Scientist: The target is Spore-associated protein A from Xanthomonas: MLFGLFGLAHAGAARADGCGGNLIDQKPVSIAGERVGELQLYYNSGNGKNCAVFAHLGSTRGKPLVTSVEVYVCKPNRTNCGVWQWDPWWDRDDGTYAYQAGPVRIDGRDKCVQAMGYLDYKGQTGVAVSGVHCR

The starting design is a 64-residue minibinder: MKIDMRLFEAVNLIQEIFEENGLTVTEQELSELVRVYVKSREKNGGKVDLEELIEEIEEVIKRR

Folding the sequences together gives this model.
């Protein structure tokens, strides 16, 4: 007999404005026990681009807060991103935003890509680091 | 010395220094040190005071 499957409510993470493609990584941050932001990383097979945003969640939505997101290409032939992988293979958006930083985009075809982001809230900095995603 | 440093470079530096000391940076430690990075950029016109960041990394490690 088939198990009864309950559809889980989607975690309230809507697709970010301006990112196409499929969500491939999602890293929430919490400050003072509240989930207040989330790094999201997408890949669009139609154009080969990775796209990232750092979205405000919960109490931080609508609050102008220092918020940042970066996406970048990792060193070739590594299982993790290294420090000597340099532009032109990165993009960043940082400022004082009410809803999100990004979208930021980078060509991800035949590359390993990682994203990072943060927000400042209540005197703390919530930081998220995605996994490394290779094509 | 004040340098241009991207967020991923700062995070990689933090992780590397912890690893050199046989440690893995925790989520809380990373958040604290990224805050040092953010504040350094605010007061130095978008650049990072590298000596200050390294000193703070070492201080966090000493507390371990």
């Amino acid at each position: 007999m088939l198990f009864g499957l309950f559809g889980l409510a989607h975690a309230g993470a809507a697709r970010a404005d301006g990112c196409g493609g499929n969500l491939i990584d999602q890293k929430p941050v919490s400050i003072a026990g509240e989930r207040v932001g989330e790094l999201q990383l997408y890949y669009n097979s139609g154009n080969g681009k990775n796209c990232a945003v750092f979205a405000h969640l919960g109490s931080t939505r609508g609050k102008p807060l220092v918020t940042s997101v970066e996406v970048y290409v990792c060193k070739p032939n590594r299982t993790n991103c290294g420090v000597w992988q340099w532009d032109p293979w990165w993009d960043r958006d940082d400022g004082t935003y009410a809803y999100q930083a990004g979208p930021v985009r980078i060509d991800g075809r035949d590359k390993c890509v990682q994203a990072m982001g943060y927000l400042d809230y209540k005197g703390q900095t919530g930081v998220a680091v995605s996994g490394v995603h290779c094509r | 010395m004040k340098i241009d440093m991207r967020l991923f470079e700062a995070v990689n530096l933090i992780q590397e220094i912890f690893e050199e000391n046989g440690l893995t940076v925790t989520e809380q430690e990373l958040s604290e040190l990224v805050r040092v990075y953010v504040k350094s950029r605010e007061k130095n016109g978008g650049k990072v005071d590298l000596e200050e960041l390294i000193e703070e990394i070492e201080e966090v490690i000493k507390r371990r």

Where do they meet?

Colleague: Every structure and binding effect discussed here is computed, not measured. The binder lies across the target's strands. Its first helix and the preceding loop meet target Glu70, Tyr72, Trp90, Met116 and Tyr118, plus Val83 in a loop. Its second helix reaches target Arg92, Asp94, Tyr118, Asp120, Gly123, Thr125 and Val127.

Scientist: The first trial is R6K, in the binder's loop, where Arg6 rests on target Trp90. What happens?

Colleague: It ranks better and becomes the best design so far. Lys6 still rests on Trp90, while binder Leu7 gains contact with target Gly117 and binder Asn12 hydrogen-bonds to the backbone of target Cys81. The smaller side chain may let the first helix settle.

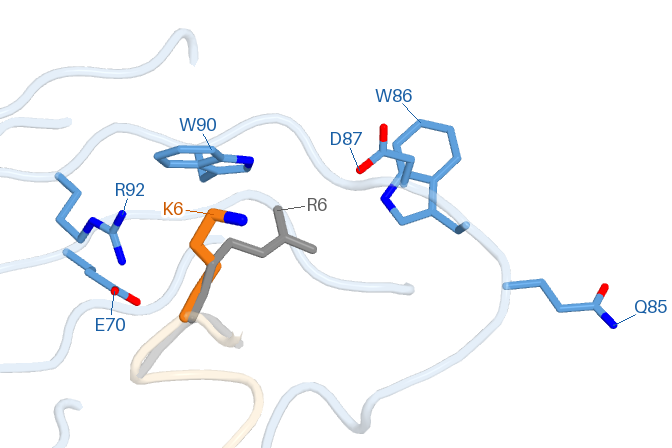
R6K near target Trp90, with the old side chain gray, the new one orange and target residues blue. In every panel, a dashed line is a polar contact in that particular model; the text goes by what most predictions agree on, which may be fewer bonds.

Scientist: In the second helix, Arg35 forms a salt bridge with target Asp120 and hydrogen bonds to Thr125 and the Gly123 backbone. What does R35H do?

Colleague: The ranking is about level, so arginine stays. Histidine keeps only the packing and hydrogen bond with target Thr125, which suggests the salt bridge is dispensable.

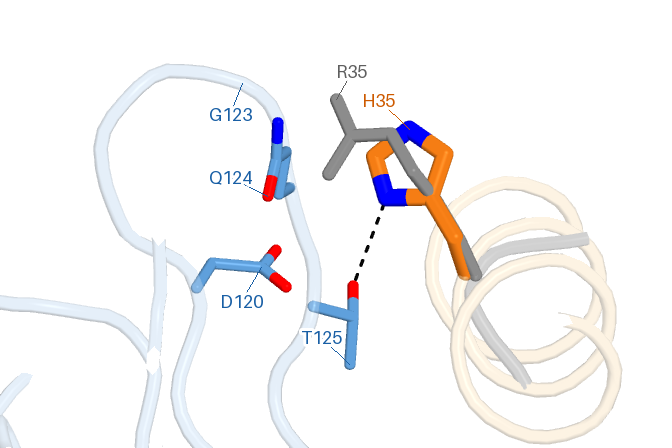
R35H beside target Asp120, Gly123 and Thr125.

Scientist: And Y37R? Binder Tyr37 only grazes target Arg92 and Tyr118.

Colleague: It comes out far behind in the prediction, with no reliable placement. Repulsion from target Arg92 is possible, but tyrosine's faint contacts don't explain the loss.

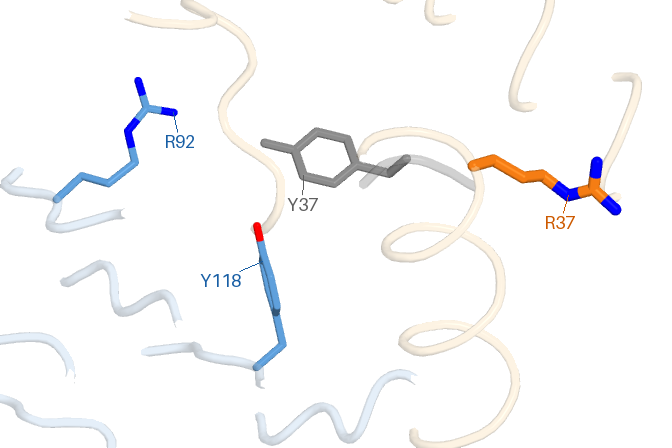
Y37R overlaid on the earlier pose, near target Arg92 and Tyr118.

Scientist: Take M5E, R35V, R41M and E42F together. Binder Met5 brushes target Arg92, Arg35 and Arg41 pair with target Asp120 and Asp94 respectively, and Glu42 sits near that same Asp120.

Colleague: The set is predicted to weaken binding greatly, and no trustworthy complex emerges. It removes both salt-bridging arginines, though no single replacement can be blamed.

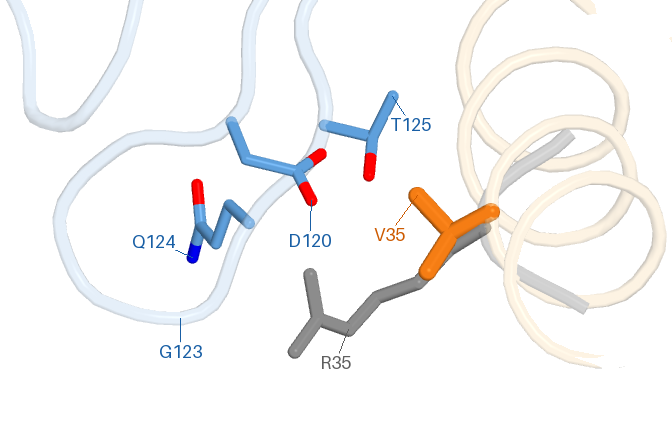
R35V superimposed on the earlier pose, by target Asp120 and Thr125.

Scientist: What about R35Q alone, at the arginine linking the binder to target Asp120, Gly123 and Thr125?

Colleague: That ranks far worse. Glutamine touches target Thr125 without hydrogen-bonding to it, and binder Asn12 and Ser31 lose their bonds to the target backbone. Since histidine keeps the Thr125 bond and holds level, that bond may be the important one.

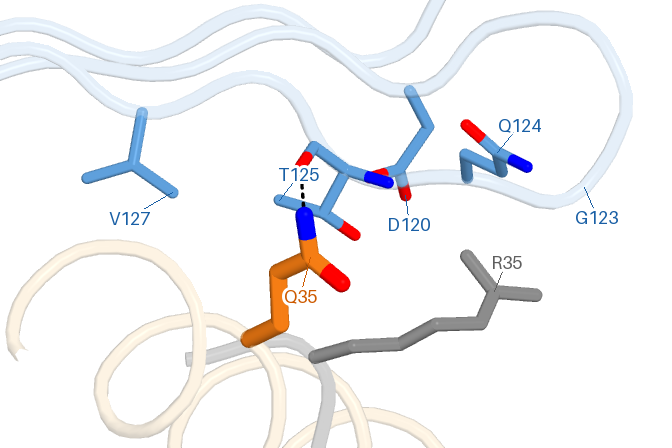
R35Q with target Asp120, Thr125 and Val127.

Scientist: Next come K6P, L7M, Q15E and S31R. Lys6 touches target Trp90, Leu7 nestles against target Glu70, Met116, Gly117 and Tyr118, Gln15 skims target Asn80, and Ser31 bonds to the target's Thr125 backbone.

Colleague: Together they are expected to hurt badly. Glu15 gains a salt bridge with target Arg78 and Arg31 meets target Val127, but the binder shifts, and its Arg35 loses the bonds to target Asp120 and Gly123. The new contacts apparently don't make up for the disturbance.

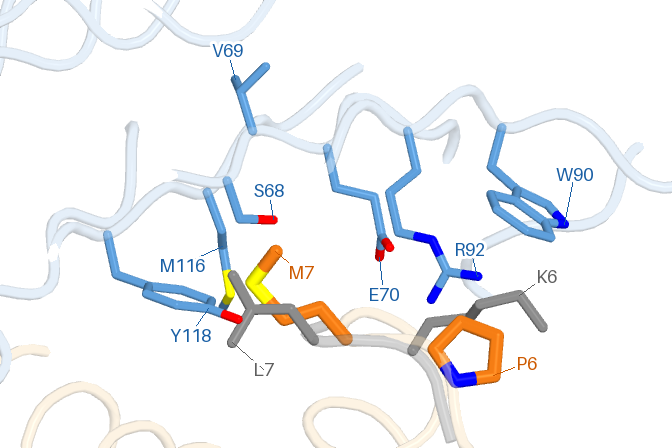
L7M and K6P among target Glu70, Trp90, Met116 and Tyr118.

Scientist: How about N12T, L30W, Y37E and R41Y? Asn12 bonds to target Cys81 and Arg41 pairs with target Asp94, while Leu30 and Tyr37 make only glancing contact.

Colleague: This trial falls far behind in the prediction. The binder has no dependable position, so contacts can't tell us which replacement is responsible.

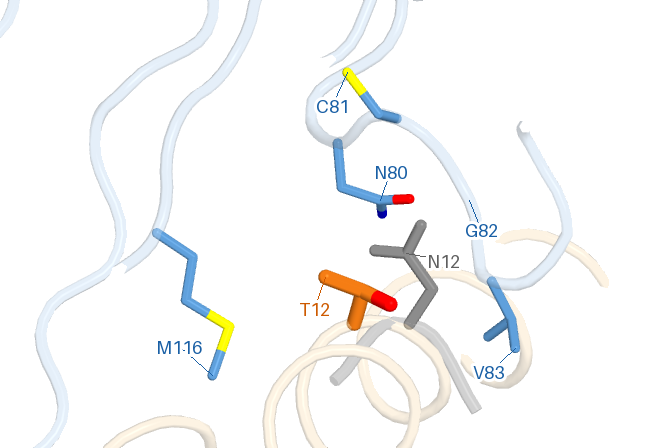
N12T by target Cys81, Gly82 and Val83.

Scientist: Binder Ser31 hydrogen-bonds to the backbone of target Thr125. What follows from S31D?

Colleague: Predicted binding hardly changes, and serine stays. Aspartate leans on target Thr125 and bonds to the Val127 backbone, perhaps trading one backbone bond for a comparable one.

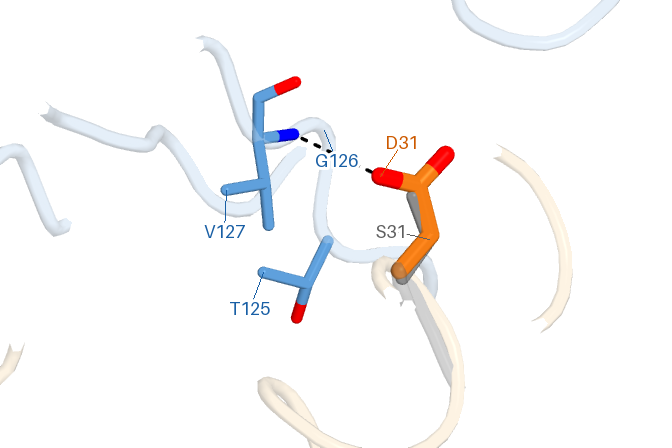
S31D alongside target Thr125, Gly126 and Val127.

Scientist: And L7M by itself? Leu7, in the first helix, sits against target Glu70, Met116, Gly117 and Tyr118, with its backbone bonded to Glu70.

Colleague: It is expected to reduce affinity sharply. Methionine keeps the backbone bond and loses only the packing against target Glu70. That seems too little to explain the drop, though branched leucine may fit better than a flexible, unbranched chain.

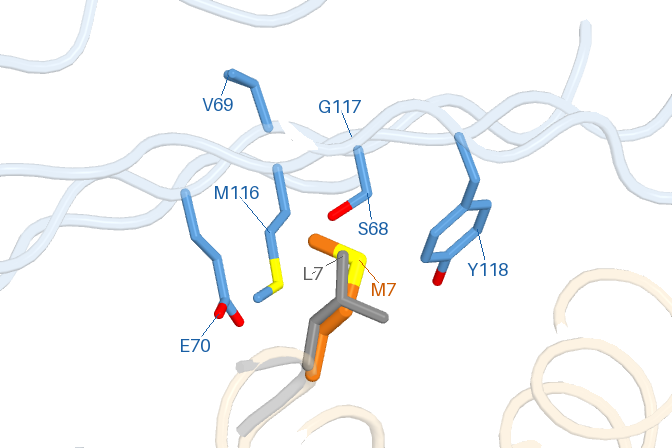
L7M against target Glu70, Met116 and Tyr118.

Scientist: Now D4E, F8V, S31G and V38I. Asp4 has no lasting contact. Phe8 touches target Tyr72, Trp90 and Met116 and bonds through its backbone to Glu70. Ser31 bonds to target Thr125, and Val38 touches target Tyr118.

Colleague: The combination comes out ahead in the prediction, joining Lys6 in the best design so far. Val8 contacts target Tyr72, Val83 and Met116, and its backbone bond moves to Tyr72. Ile38 keeps target Tyr118, Gly31 makes little contact, and Glu4 has no steady partner. Binder Glu42 also no longer crowds the like charge of target Asp120. A closer fit or less repulsion could be responsible, but no replacement is isolated.

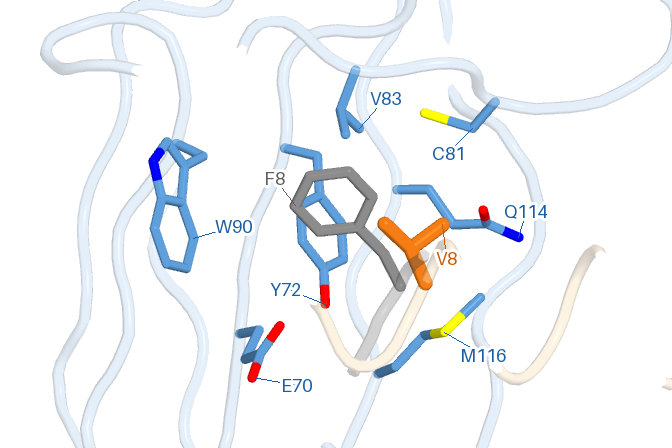
F8V amid target Tyr72, Val83, Trp90 and Met116.

Scientist: In this design, Tyr37 has no steady target contact. How does Y37R fare here?

Colleague: It ranks far worse again. Arg37 just brushes target Glu70 and Tyr118, the binder shifts, and its Val8 loses the bond to target Tyr72. Tyrosine may support the binder's own fold, which target contacts wouldn't reveal.

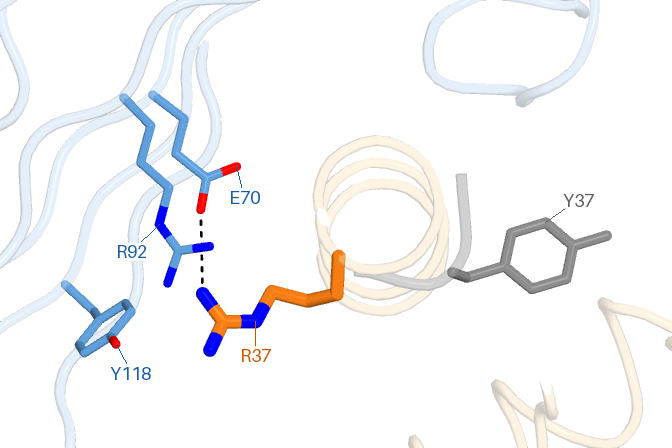
Y37R near target Glu70, Arg92 and Tyr118, with the old binder overlaid on the new pose.

Scientist: Consider V8Q, N12K, L30F and V34I. Val8 sits by target Tyr72, Asn12 bonds to target Cys81, and Leu30 and Val34 both touch target Val127.

Colleague: Much weaker binding is predicted. Ile34 adds contacts, but Phe30 scarcely reaches target Val127, Lys12 lacks the bond to target Cys81, and the Gln8 backbone bonds to target Glu70 instead of Tyr72. A polar amide among nonpolar neighbours may contribute.

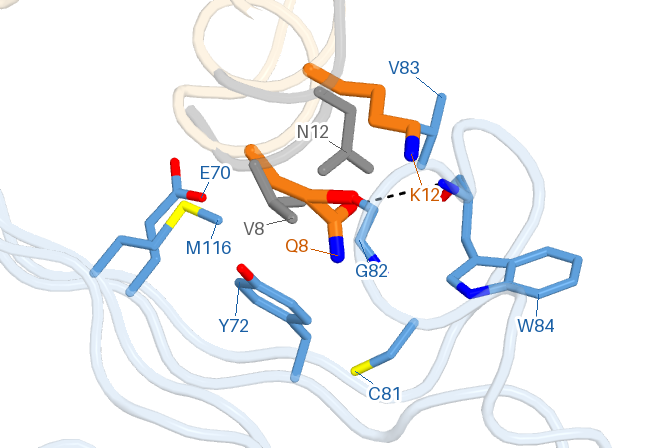
V8Q and N12K near target Tyr72, Cys81 and Val83.

Scientist: What of K6R, L7E, E16D and I38M? Lys6 now touches target Tyr72, Val83 and Trp90, Leu7 covers target Met116 through Tyr118, Glu16 bonds to target Asn80, and Ile38 meets target Tyr118.

Colleague: They rank far worse, despite new salt bridges from Arg6 to target Glu70 and from Glu7 to target Arg92. Asp16 and Met38 keep their partners. Glu7 gives up leucine's nonpolar packing and approaches the target's negative Glu70, a plausible part of the cost.

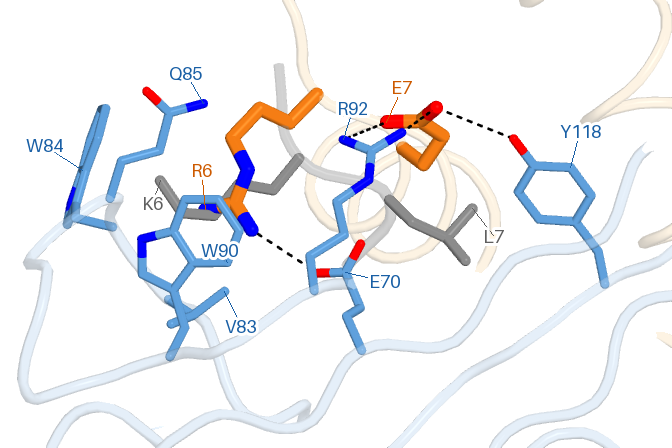
K6R and L7E with target Glu70, Trp90, Arg92 and Tyr118.

Scientist: And R35V alone, where arginine still bonds to target Asp120, Gly123 and Thr125?

Colleague: Expected affinity drops steeply. The binder sits differently, with Val35 against target Tyr118 and Val127. Valine's side chain cannot hydrogen-bond, which fits the idea that this position needs its bond to target Thr125.

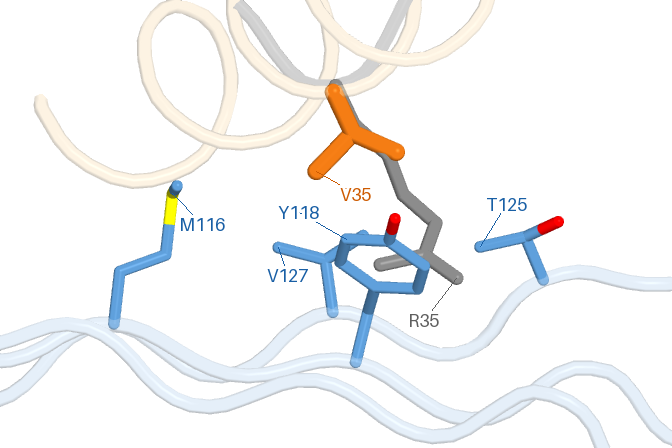
R35V by target Tyr118, Thr125 and Val127, with the old binder superimposed on the new pose.

Scientist: Another trial combines K6G, L7V, E9D and E16K. Lys6 and Leu7 cover the patch around target Trp90 and Met116, Glu9 touches target Val83, and Glu16 bonds to target Asn80.

Colleague: It lands far behind in the prediction. Asp9 bonds to the target's Val83 backbone, but Gly6 loses lysine's packing, Val7 misses target Met116 and Gly117, and Lys16 has no steady partner. Shortening binder positions 6 and 7 may leave that patch poorly covered.

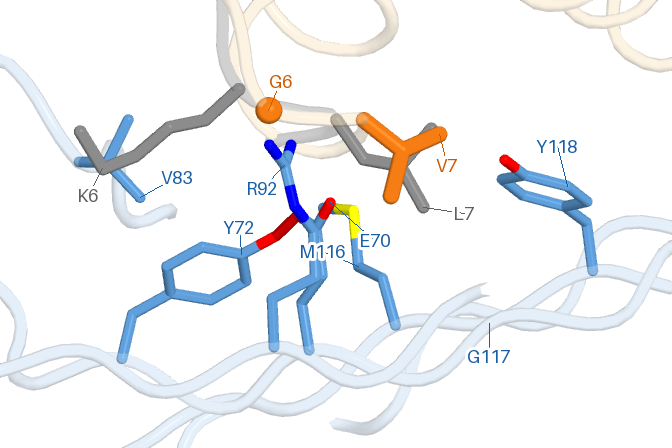
L7V and K6G near target Glu70, Met116 and Tyr118.

Scientist: What happens with L7M, V34I, R35E and K39Q? Leu7 bonds through its backbone to target Glu70, Val34 touches target Val127, Arg35 pairs with target Asp120, and Lys39 has no regular contact.

Colleague: These are expected to hurt considerably. The binder shifts, Met7 loses the backbone bond, and Glu35 merely grazes target Thr125, while Ile34 keeps target Val127. Glutamate may be repelled by target Asp120, and L7M already ranks poorly alone.

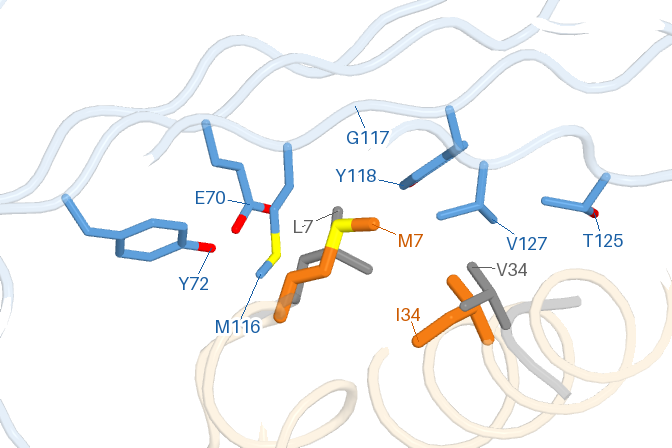
L7M and V34I with target Glu70, Met116, Tyr118 and Val127.

Scientist: Then E9Y, V11F, R35H and I38R? The old residues contact target Val83, Met116, Asp120 and Tyr118, respectively.

Colleague: They rank about the same, so the best design so far stands. His35 keeps the bond to target Thr125, and Arg38 takes over the salt bridge with target Asp120. Phe11 additionally reaches target Val129, while Tyr9 hardly meets target Val83. Gains and losses may cancel.

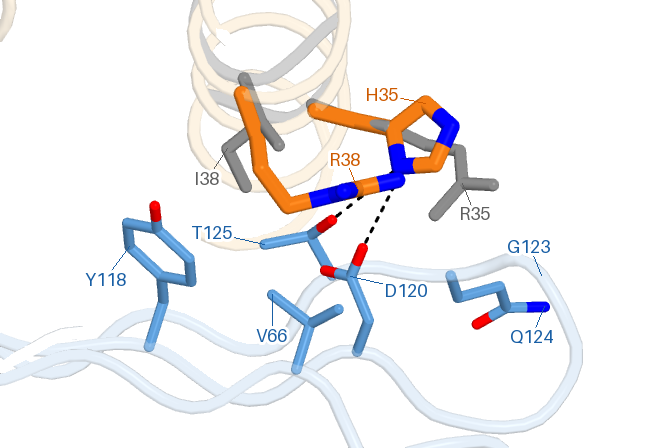
R35H and I38R beside target Tyr118, Asp120 and Thr125.

Scientist: Binder Val8 lies against target Tyr72, Val83 and Met116. What does V8L do?

Colleague: The prediction is essentially unchanged, and valine stays. Leucine keeps the backbone bond to target Tyr72 and exchanges target Val83 for Cys81 and Trp86. The site seems to accept either aliphatic side chain.

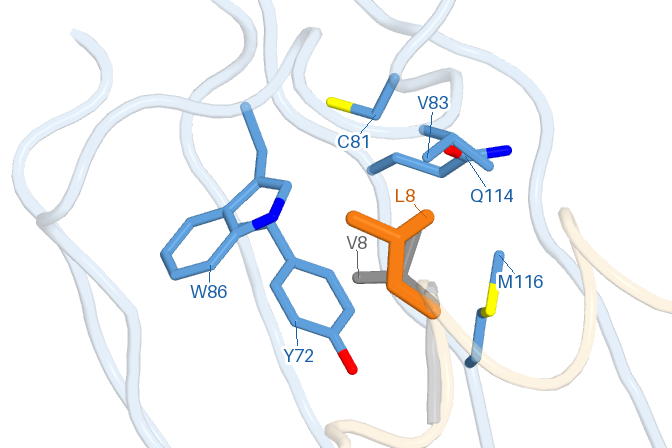
V8L among target Tyr72, Cys81, Trp86 and Met116.

Scientist: And K6F, L7V, V8Y and R41A? The first three old residues cover target Tyr72, Trp90 and Met116, while Arg41 pairs with target Asp94.

Colleague: That set ranks far worse, with no credible placement. Reshaping three adjacent contact residues while removing a salt bridge may be too disruptive, but their effects can't be separated.

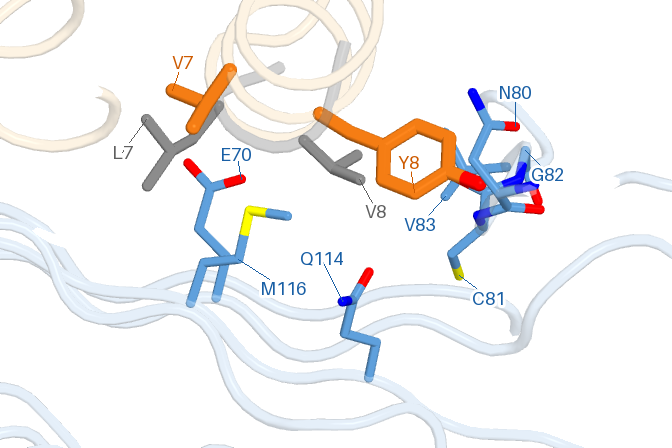
V8Y and L7V overlaid on the earlier pose, near target Glu70, Val83 and Met116.

Scientist: Which design is best overall?

Colleague: The one carrying D4E, R6K, F8V, S31G and V38I. It ranks far better than the start, and its interface is predicted with confidence. Its sequence is: MKIEMKLVEAVNLIQEIFEENGLTVTEQELGELVRVYIKSREKNGGKVDLEELIEEIEEVIKRR

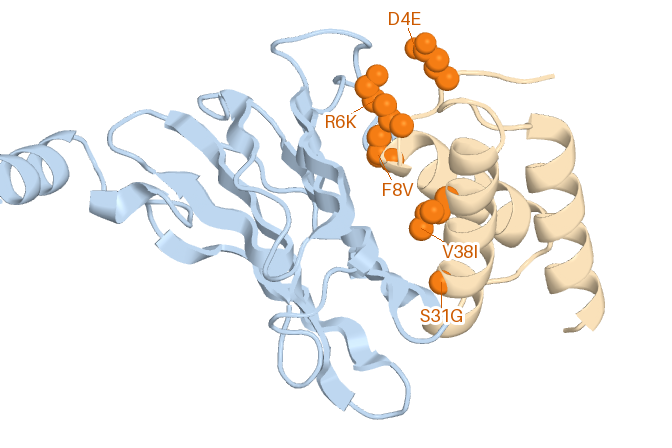
The final complex, with the target pale blue, the binder pale orange and side chains that differ from the start as orange spheres.

Scientist: So what does this target want from a binder?

Colleague: The predictions favor nonpolar packing on the target's strands, edged with hydrogen bonds. Around the first helix, that means lysine at binder position 6 against target Trp90, leucine at 7 over target Met116 through Tyr118, and valine or leucine at 8. The backbones at 7 and 8 bond to target Glu70 and Tyr72, while binder Asn12 and Glu16 hold the target loop at Cys81 and Asn80.

On the second helix, they favor arginine or histidine at 35, both of which hydrogen-bond to target Thr125. Binder Leu30, Val34 and Ile38 cover target Val127 and Tyr118, and binder Arg41 pairs with target Asp94, though none of these is tested alone. Position 31 appears to accept serine, aspartate or glycine.

The predictions argue against methionine at 7, glutamine or valine at 35, and arginine at 37, even though tyrosine there hardly meets the target. Glutamate or valine at 7 also looks unfavorable, on the evidence of combined replacements only, as does adding salt bridges at the expense of existing packing and hydrogen bonds.